The target is a DUF1934 domain-containing protein from Lactobacillaceae.

Target sequence: MENNRIDVNVDLDMSVFQAGEMTHTKISEPGRFTRMGKSSYLTFNETMENNESASILVKITENGEIHLKREAKQNNLASMLYFTHHDHNSASVHSEYGVMQMKTYTKDSLVEIKDKPLQGKINIDYDLIYDDNIVGNYKFRLIFGV

Starting minibinder sequence: MSEEVKILFKLFREFKELVDSFFASNPESKEEFKELAKEASMEFAINFAAIFFGPGPKEPPDLEELREFLEELKKKPKRN

Co-folded model of the target and the binder:
Amino acid sequence: MENNRIDVNVDLDMSVFQAGEMTHTKISEPGRFTRMGKSSYLTFNETMENNESASILVKITENGEIHLKREAKQNNLASMLYFTHHDHNSASVHSEYGVMQMKTYTKDSLVEIKDKPLQGKINIDYDLIYDDNIVGNYKFRLIFGV
Amino acid sequence: MSEEVKILFKLFREFKELVDSFFASNPESKEEFKELAKEASMEFAINFAAIFFGPGPKEPPDLEELREFLEELKKKPKRN
């Protein structure tokens, strides 16, 4: 498992429309790509202003579902989002103080991964939903490669 | 940030308990309570989403506004 990791460069461009505001964030970090069974895994870190970091794991399942985990280790917090193309799935925050549960609705998704050289693209257009209300609209745009 | 997240979860738990208890006692609750509960619920969801599901937060969550929603909900009668 650990021996099959491939070092990559990760560029993430995230657009968020929430509470009447549009925000746009770009992240450029080194990461690692691993295939394991019929699933693919991309890991990278997000370094924040106060030297805190979050680890990010993107899993692509055999069936084309996308799982996104973000873990802030210094705070013992984890968030997990699950995306099913043109369908609803779940979003949750887990902490020692409780769990907050929402839903995703994936309006569109695309995964393209090529070898020789390793290069990939992961795009997700989704809504976060709480109590049947849209909390925000998200455009996740990620590329990675050697 | 850890303390604000702790308080956010405590307020959210209190909010959920208050709303669940009220609707258990008042299945045909008044529209005013439903509207205020909706507003509070959305404010919690926005804060959680900004902190955990999007780009990092620009500011700590607005805990005072959330506390104000809870106090308003506590003032509503259980049955009218």

Every structure here is a prediction, and every binding outcome is inferred from those predictions rather than measured.

## Variant 1

Q: What does R13→I, in the binder's first helix, do to the starting design, our initial reference?

A: Computed binding goes down sharply. R13 hydrogen-bonds to the backbone of target Y97, which an isoleucine side chain cannot do. The variant has no reliable placement on the target, so whether that bond explains the drop is unclear.

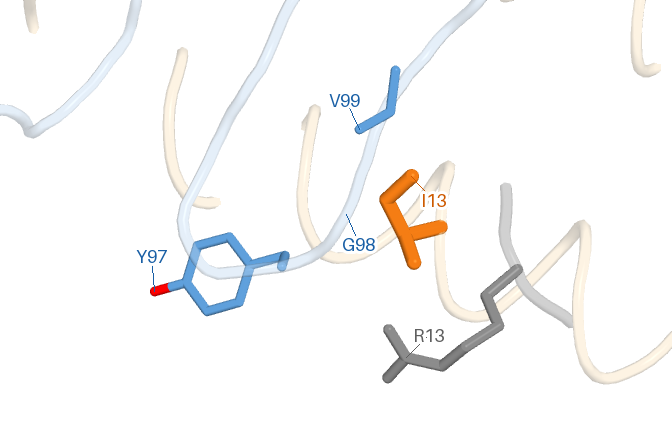
R13→I near target Y97, G98 and V99, with the old side chain gray, the new one orange and target residues blue. In every panel, a dashed line is a polar contact in that particular model; a bond that most other predictions lack is treated as absent in the text.

## Variant 2

Q: How does F9→I, one helical turn earlier, fare?

A: It comes out far behind in the prediction. Binder F9 rests against target S95, Y97, G98 and V99. A shorter, branched side chain probably cannot cover this stretch as the flat ring does, though the new contacts are uncertain.

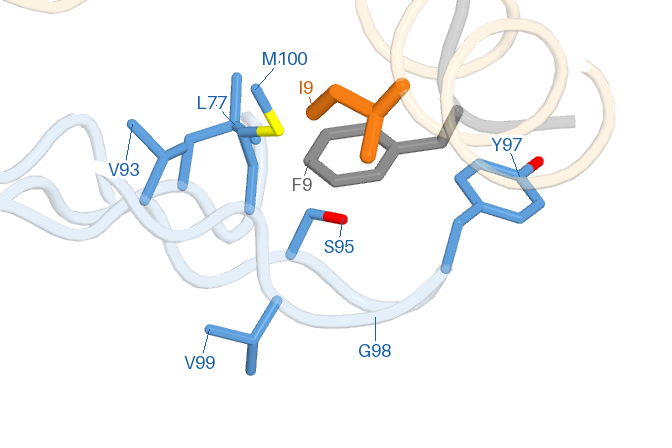
F9→I beside target S95, Y97, G98 and V99.

## Variant 3

Q: What happens with R13→I, I51→W, F53→Y and G56→H together?

A: Computed binding goes down steeply, with no dependable pose. Binder F53, in the second helix, sits among target L81, V93, M102 and L128, where a hydroxyl may be unwelcome. However, R13→I is damaging alone, so the other changes cannot be judged.

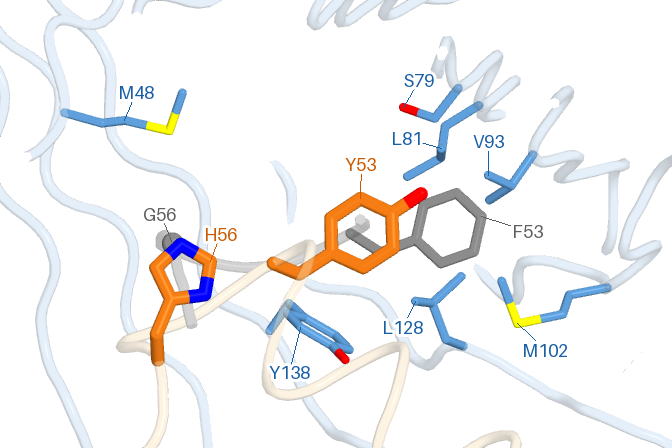
F53→Y and G56→H with target M48, L81, V93, M102 and L128.

## Variant 4

Q: What follows from G54→N, in the loop after the binder's second helix?

A: Computed binding goes up greatly, and this variant becomes the reference. Glycine only grazes target Y138, whereas asparagine lies against it and hydrogen-bonds to both Y138 and Q18. Its amide, able to donate and accept hydrogen bonds, plausibly anchors the loop.

Elsewhere, binder S2 gains a hydrogen bond to target Y97, binder I46 loses its backbone bond to target Q18, and binder K58 approaches the similarly charged target R70.

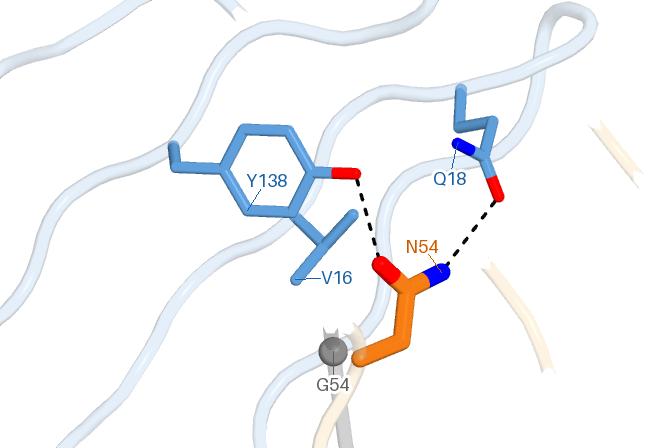
G54→N with target V16, Q18 and Y138.

## Variant 5

Q: How does F52→M, late in the binder's second helix, compare?

A: It comes out behind in the prediction. Methionine keeps the contacts with target L77 and V93 and the backbone hydrogen bond to S79, adding packing against A78 and S79. Binder S2 loses its bond to target Y97, and binder P55 leaves target V16, but these shifts do not clearly explain the decline.

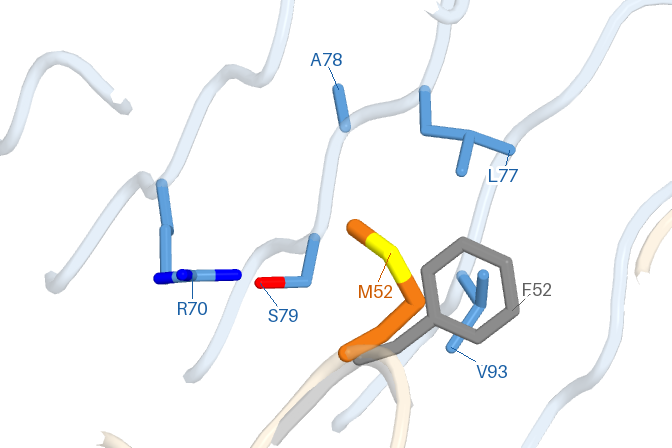
F52→M with target L77, A78, S79 and V93.

## Variant 6

Q: What is the effect of M42→I in the same helix?

A: Computed binding holds about level, and the reference stays. Methionine reaches target N133 and V135, isoleucine only N133. A new contact between binder S41 and target Y130 may compensate.

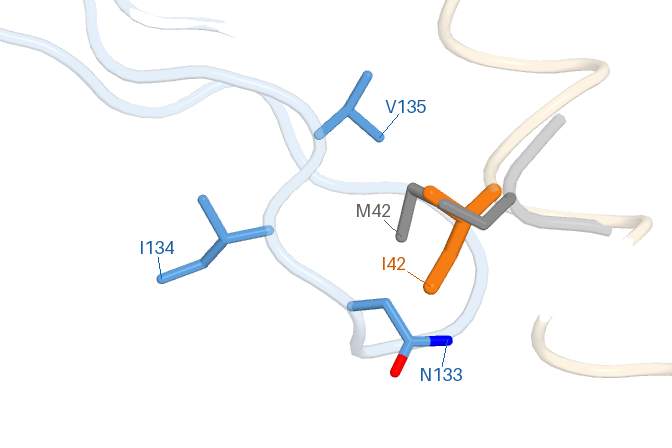
M42→I near target N133, I134 and V135.

## Variant 7

Q: Where does F52→A leave the binder?

A: About even in the prediction, so the change is not kept. Alanine retains the backbone bond to target S79 and the contact with V93, but gives up L77, and binder S2 loses its hydrogen bond. The large ring appears dispensable here.

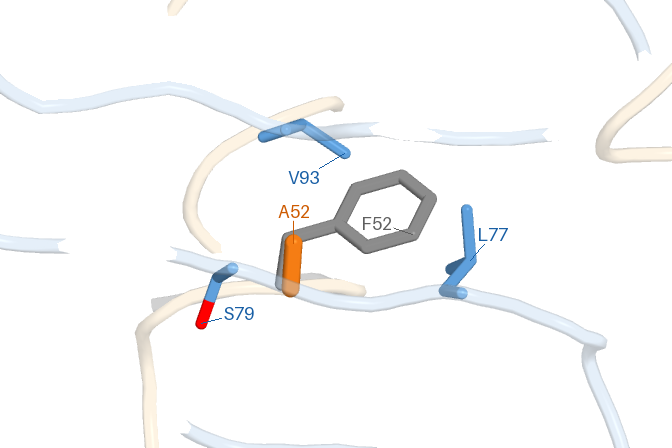
F52→A with target L77, S79 and V93.

## Variant 8

Q: What do K6→Y, A49→V, A50→L and P55→L do together?

A: The variant falls far behind in the prediction and cannot be placed reliably. In the reference, binder K6 meets target Y97, and binder P55 meets target M14, V16 and T25. Both second-helix alanines skim target Q18, so larger side chains might crowd the interface, but no single cause is isolated.

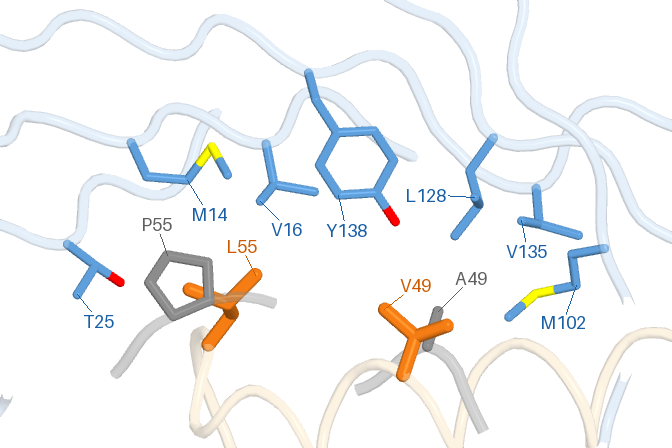
P55→L and A49→V with target M14, V16, T25, M102 and L128.

## Variant 9

Q: How do A45→P, F48→Y, A49→L and F53→Y, all in the binder's second helix, fare?

A: Computed binding goes down heavily, leaving the pose uncertain. The original residues face a largely nonpolar target surface that includes M100, M102, L128 and V135. Proline may distort the helix, and the added bulk and hydroxyls may fit poorly.

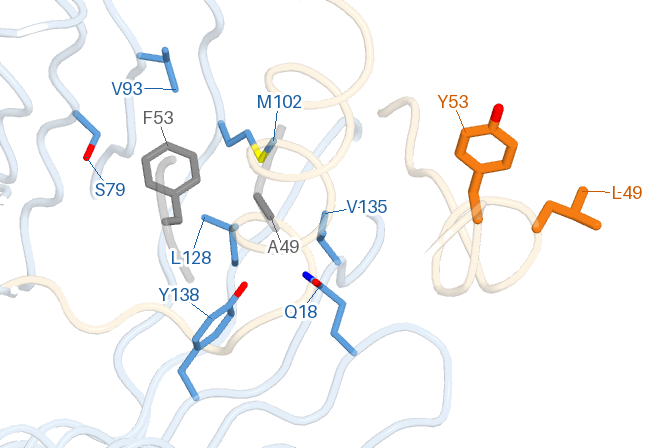
F53→Y and A49→L, overlaid on the reference pose, with target V93, M102, L128 and Y138.

## Variant 10

Q: What comes of S2→N, K6→F, A45→E and A49→T?

A: A large drop in computed binding, with no trustworthy pose. Binder S2 and K6 originally engage target Y97, while binder A45 nestles against target M102, Y130 and V135. Burying glutamate's charge there could be costly, though any of the four changes may contribute.

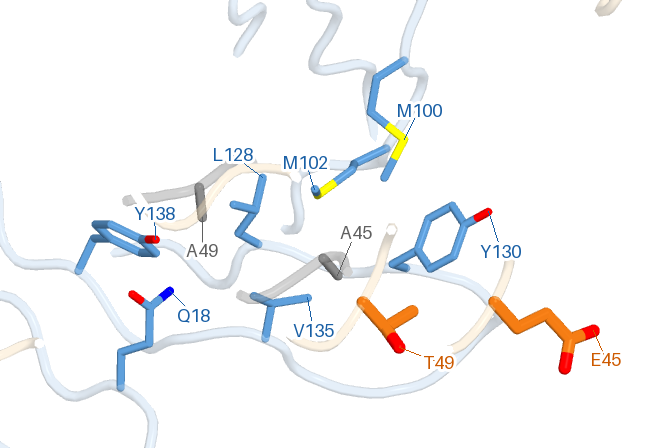
A45→E and A49→T, overlaid on the reference pose, with target M102, Y130 and V135.

## Variant 11

Q: How does the binder respond to R13→H, E39→K, M42→I and F52→A?

A: It roughly ties in the prediction, and the reference stands. Binder I42 and A52 make the same contacts as when tried alone, binder I51 picks up target L77, and position 39 has no lasting contact before or after. Histidine at 13 loses the bond to the target Y97 backbone, suggesting that bond is not essential.

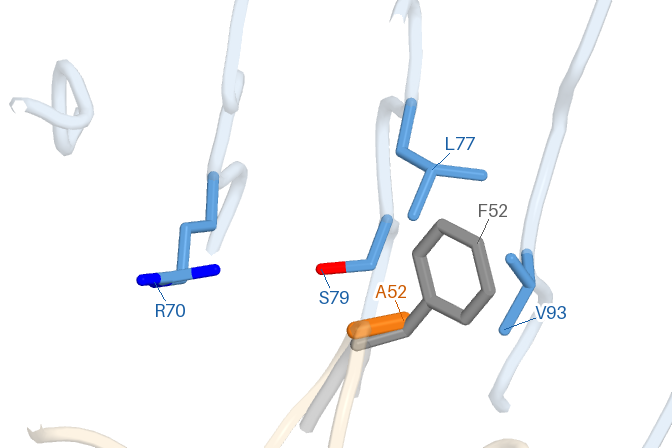
F52→A with target R70, L77, S79 and V93.

## Variant 12

Q: What results from F9→N, M42→F, A49→P and I51→Y?

A: Computed binding goes far down, and the new contacts cannot be established. Asparagine removes the binder ring that covers target S95 and Y97 through M100, while proline may disrupt the second helix. The effects cannot be separated.

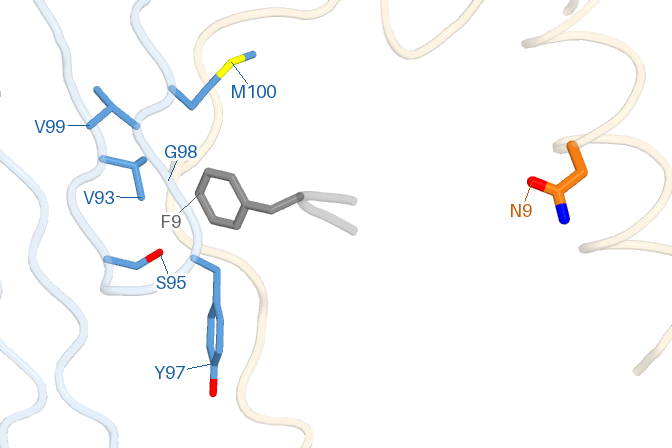
F9→N, overlaid on the reference pose, with target S95, Y97, V99 and M100.

## Variant 13

Q: What does S2→K, at the start of the binder's first helix, do?

A: Computed binding is essentially unchanged, and serine stays. Its hydrogen bond to target Y97 gives way to glancing contacts with N75, E96 and Y97, so that bond seems to contribute little.

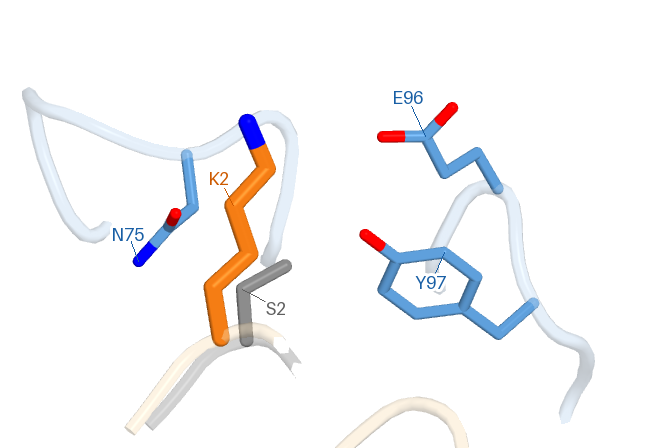
S2→K near target N75, E96 and Y97.

## Variant 14

Q: How do F9→D, F12→W, A45→R and N54→L compare with the reference?

A: They come out far behind in the prediction, with no settled placement. Charges replace nonpolar interface residues at binder positions 9 and 45, and a bulkier ring replaces the one against target M100 and Y130. Leucine also cannot make asparagine's bonds to target Q18 and Y138. Each could contribute.

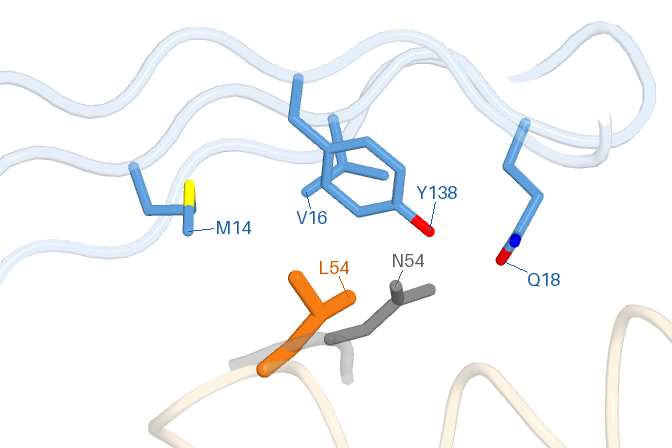
N54→L with target M14, V16, Q18 and Y138.

## Variant 15

Q: What is the effect of I46→R in the binder's second helix?

A: Computed binding stays about where it was, so the reference is retained. Both residues lean against target Q18, and the variant adds a backbone hydrogen bond to it. Arginine's long carbon stem may stand in for isoleucine.

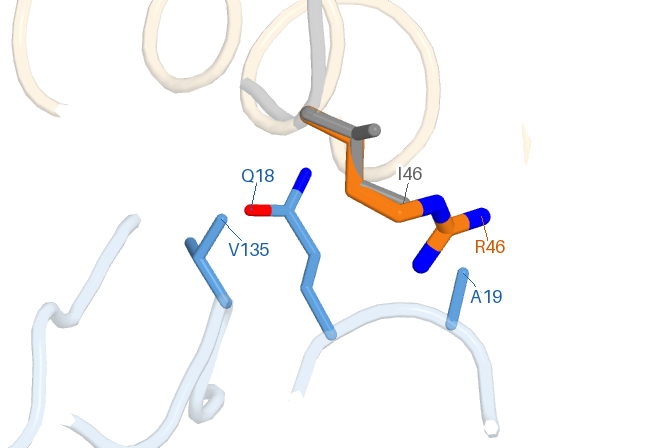
I46→R with target Q18, A19 and V135.

## Variant 16

Q: What happens when E17→K, I46→R, F52→A and F53→I are combined?

A: The variant comes out ahead in the prediction, and all four changes enter the reference. Binder I53 keeps target L81, V93 and L128 while shedding phenylalanine's other contacts. Binder R46 reaches target Q18 and A19, binder A52 keeps its backbone bond to target S79, and position 17 still has no stable partner.

Binder S41 and M42 also gain target Y130, and binder K38 gains target N133. Smaller residues at 52 and 53 may let the helix settle differently, but no single change can take the credit.

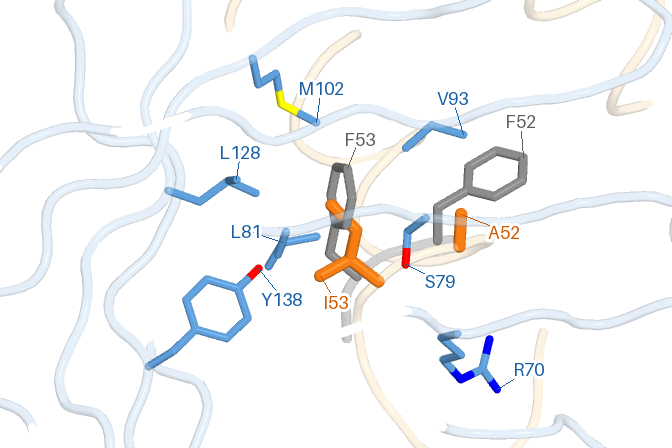
F53→I and F52→A with target S79, L81, V93 and L128.

## Variant 17

Q: How does the binder fare with K6→V, M42→H, A45→V and N54→L?

A: Computed binding goes down sharply, and the reference stays. Binder V6 still meets target Y97, and binder V45 adds target M102. Histidine trades target Y130 and N133 for a bond to the I134 backbone. Leucine touches target M14, V16 and Y138 but loses the hydrogen bonds to Q18 and Y138, a plausible cause that this variant does not isolate.

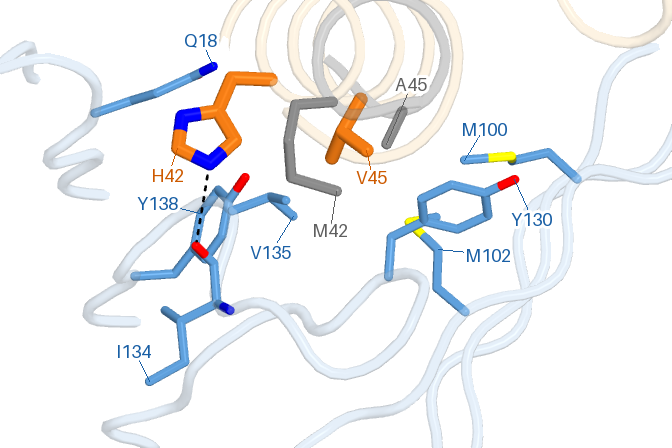
A45→V and M42→H with target M102, Y130, I134 and V135.

## What the predictions favor

The best design is variant 16, which carries E17→K, I46→R, F52→A, F53→I and G54→N and comes out far ahead of the start in the prediction.

Final sequence: MSEEVKILFKLFREFKKLVDSFFASNPESKEEFKELAKEASMEFARNFAAIAINPGPKEPPDLEELREFLEELKKKPKRN

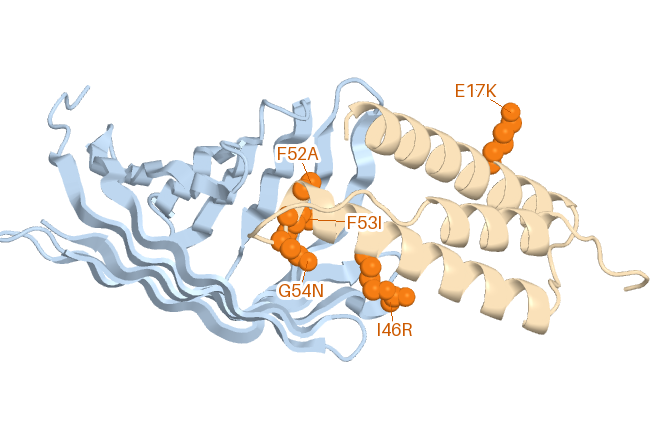
The final complex, with the target pale blue, the binder pale orange and side chains that differ from the start as orange spheres.

The predictions most clearly favor two binder residues: asparagine at 54, bonding to target Q18 and Y138, and phenylalanine at 9, covering the target's turn around Y97. Between them, the favored designs present a nonpolar face, with binder F12 and F48 against target M100, a small binder A45 against target Y130 and V135, and isoleucine or phenylalanine at 53 against target L81, V93 and L128.

At binder position 52, whose backbone bonds to target S79, alanine serves about as well as phenylalanine, while methionine lowers computed binding. Positions 2, 42 and 46 tolerate lysine, isoleucine and arginine, respectively.

The predictions disfavor isoleucine at 9 or 13. They also suggest avoiding bulk, charge or proline at 45, larger residues at 49, tyrosine at 53 and leucine at 54, although those changes appear only in combination with others.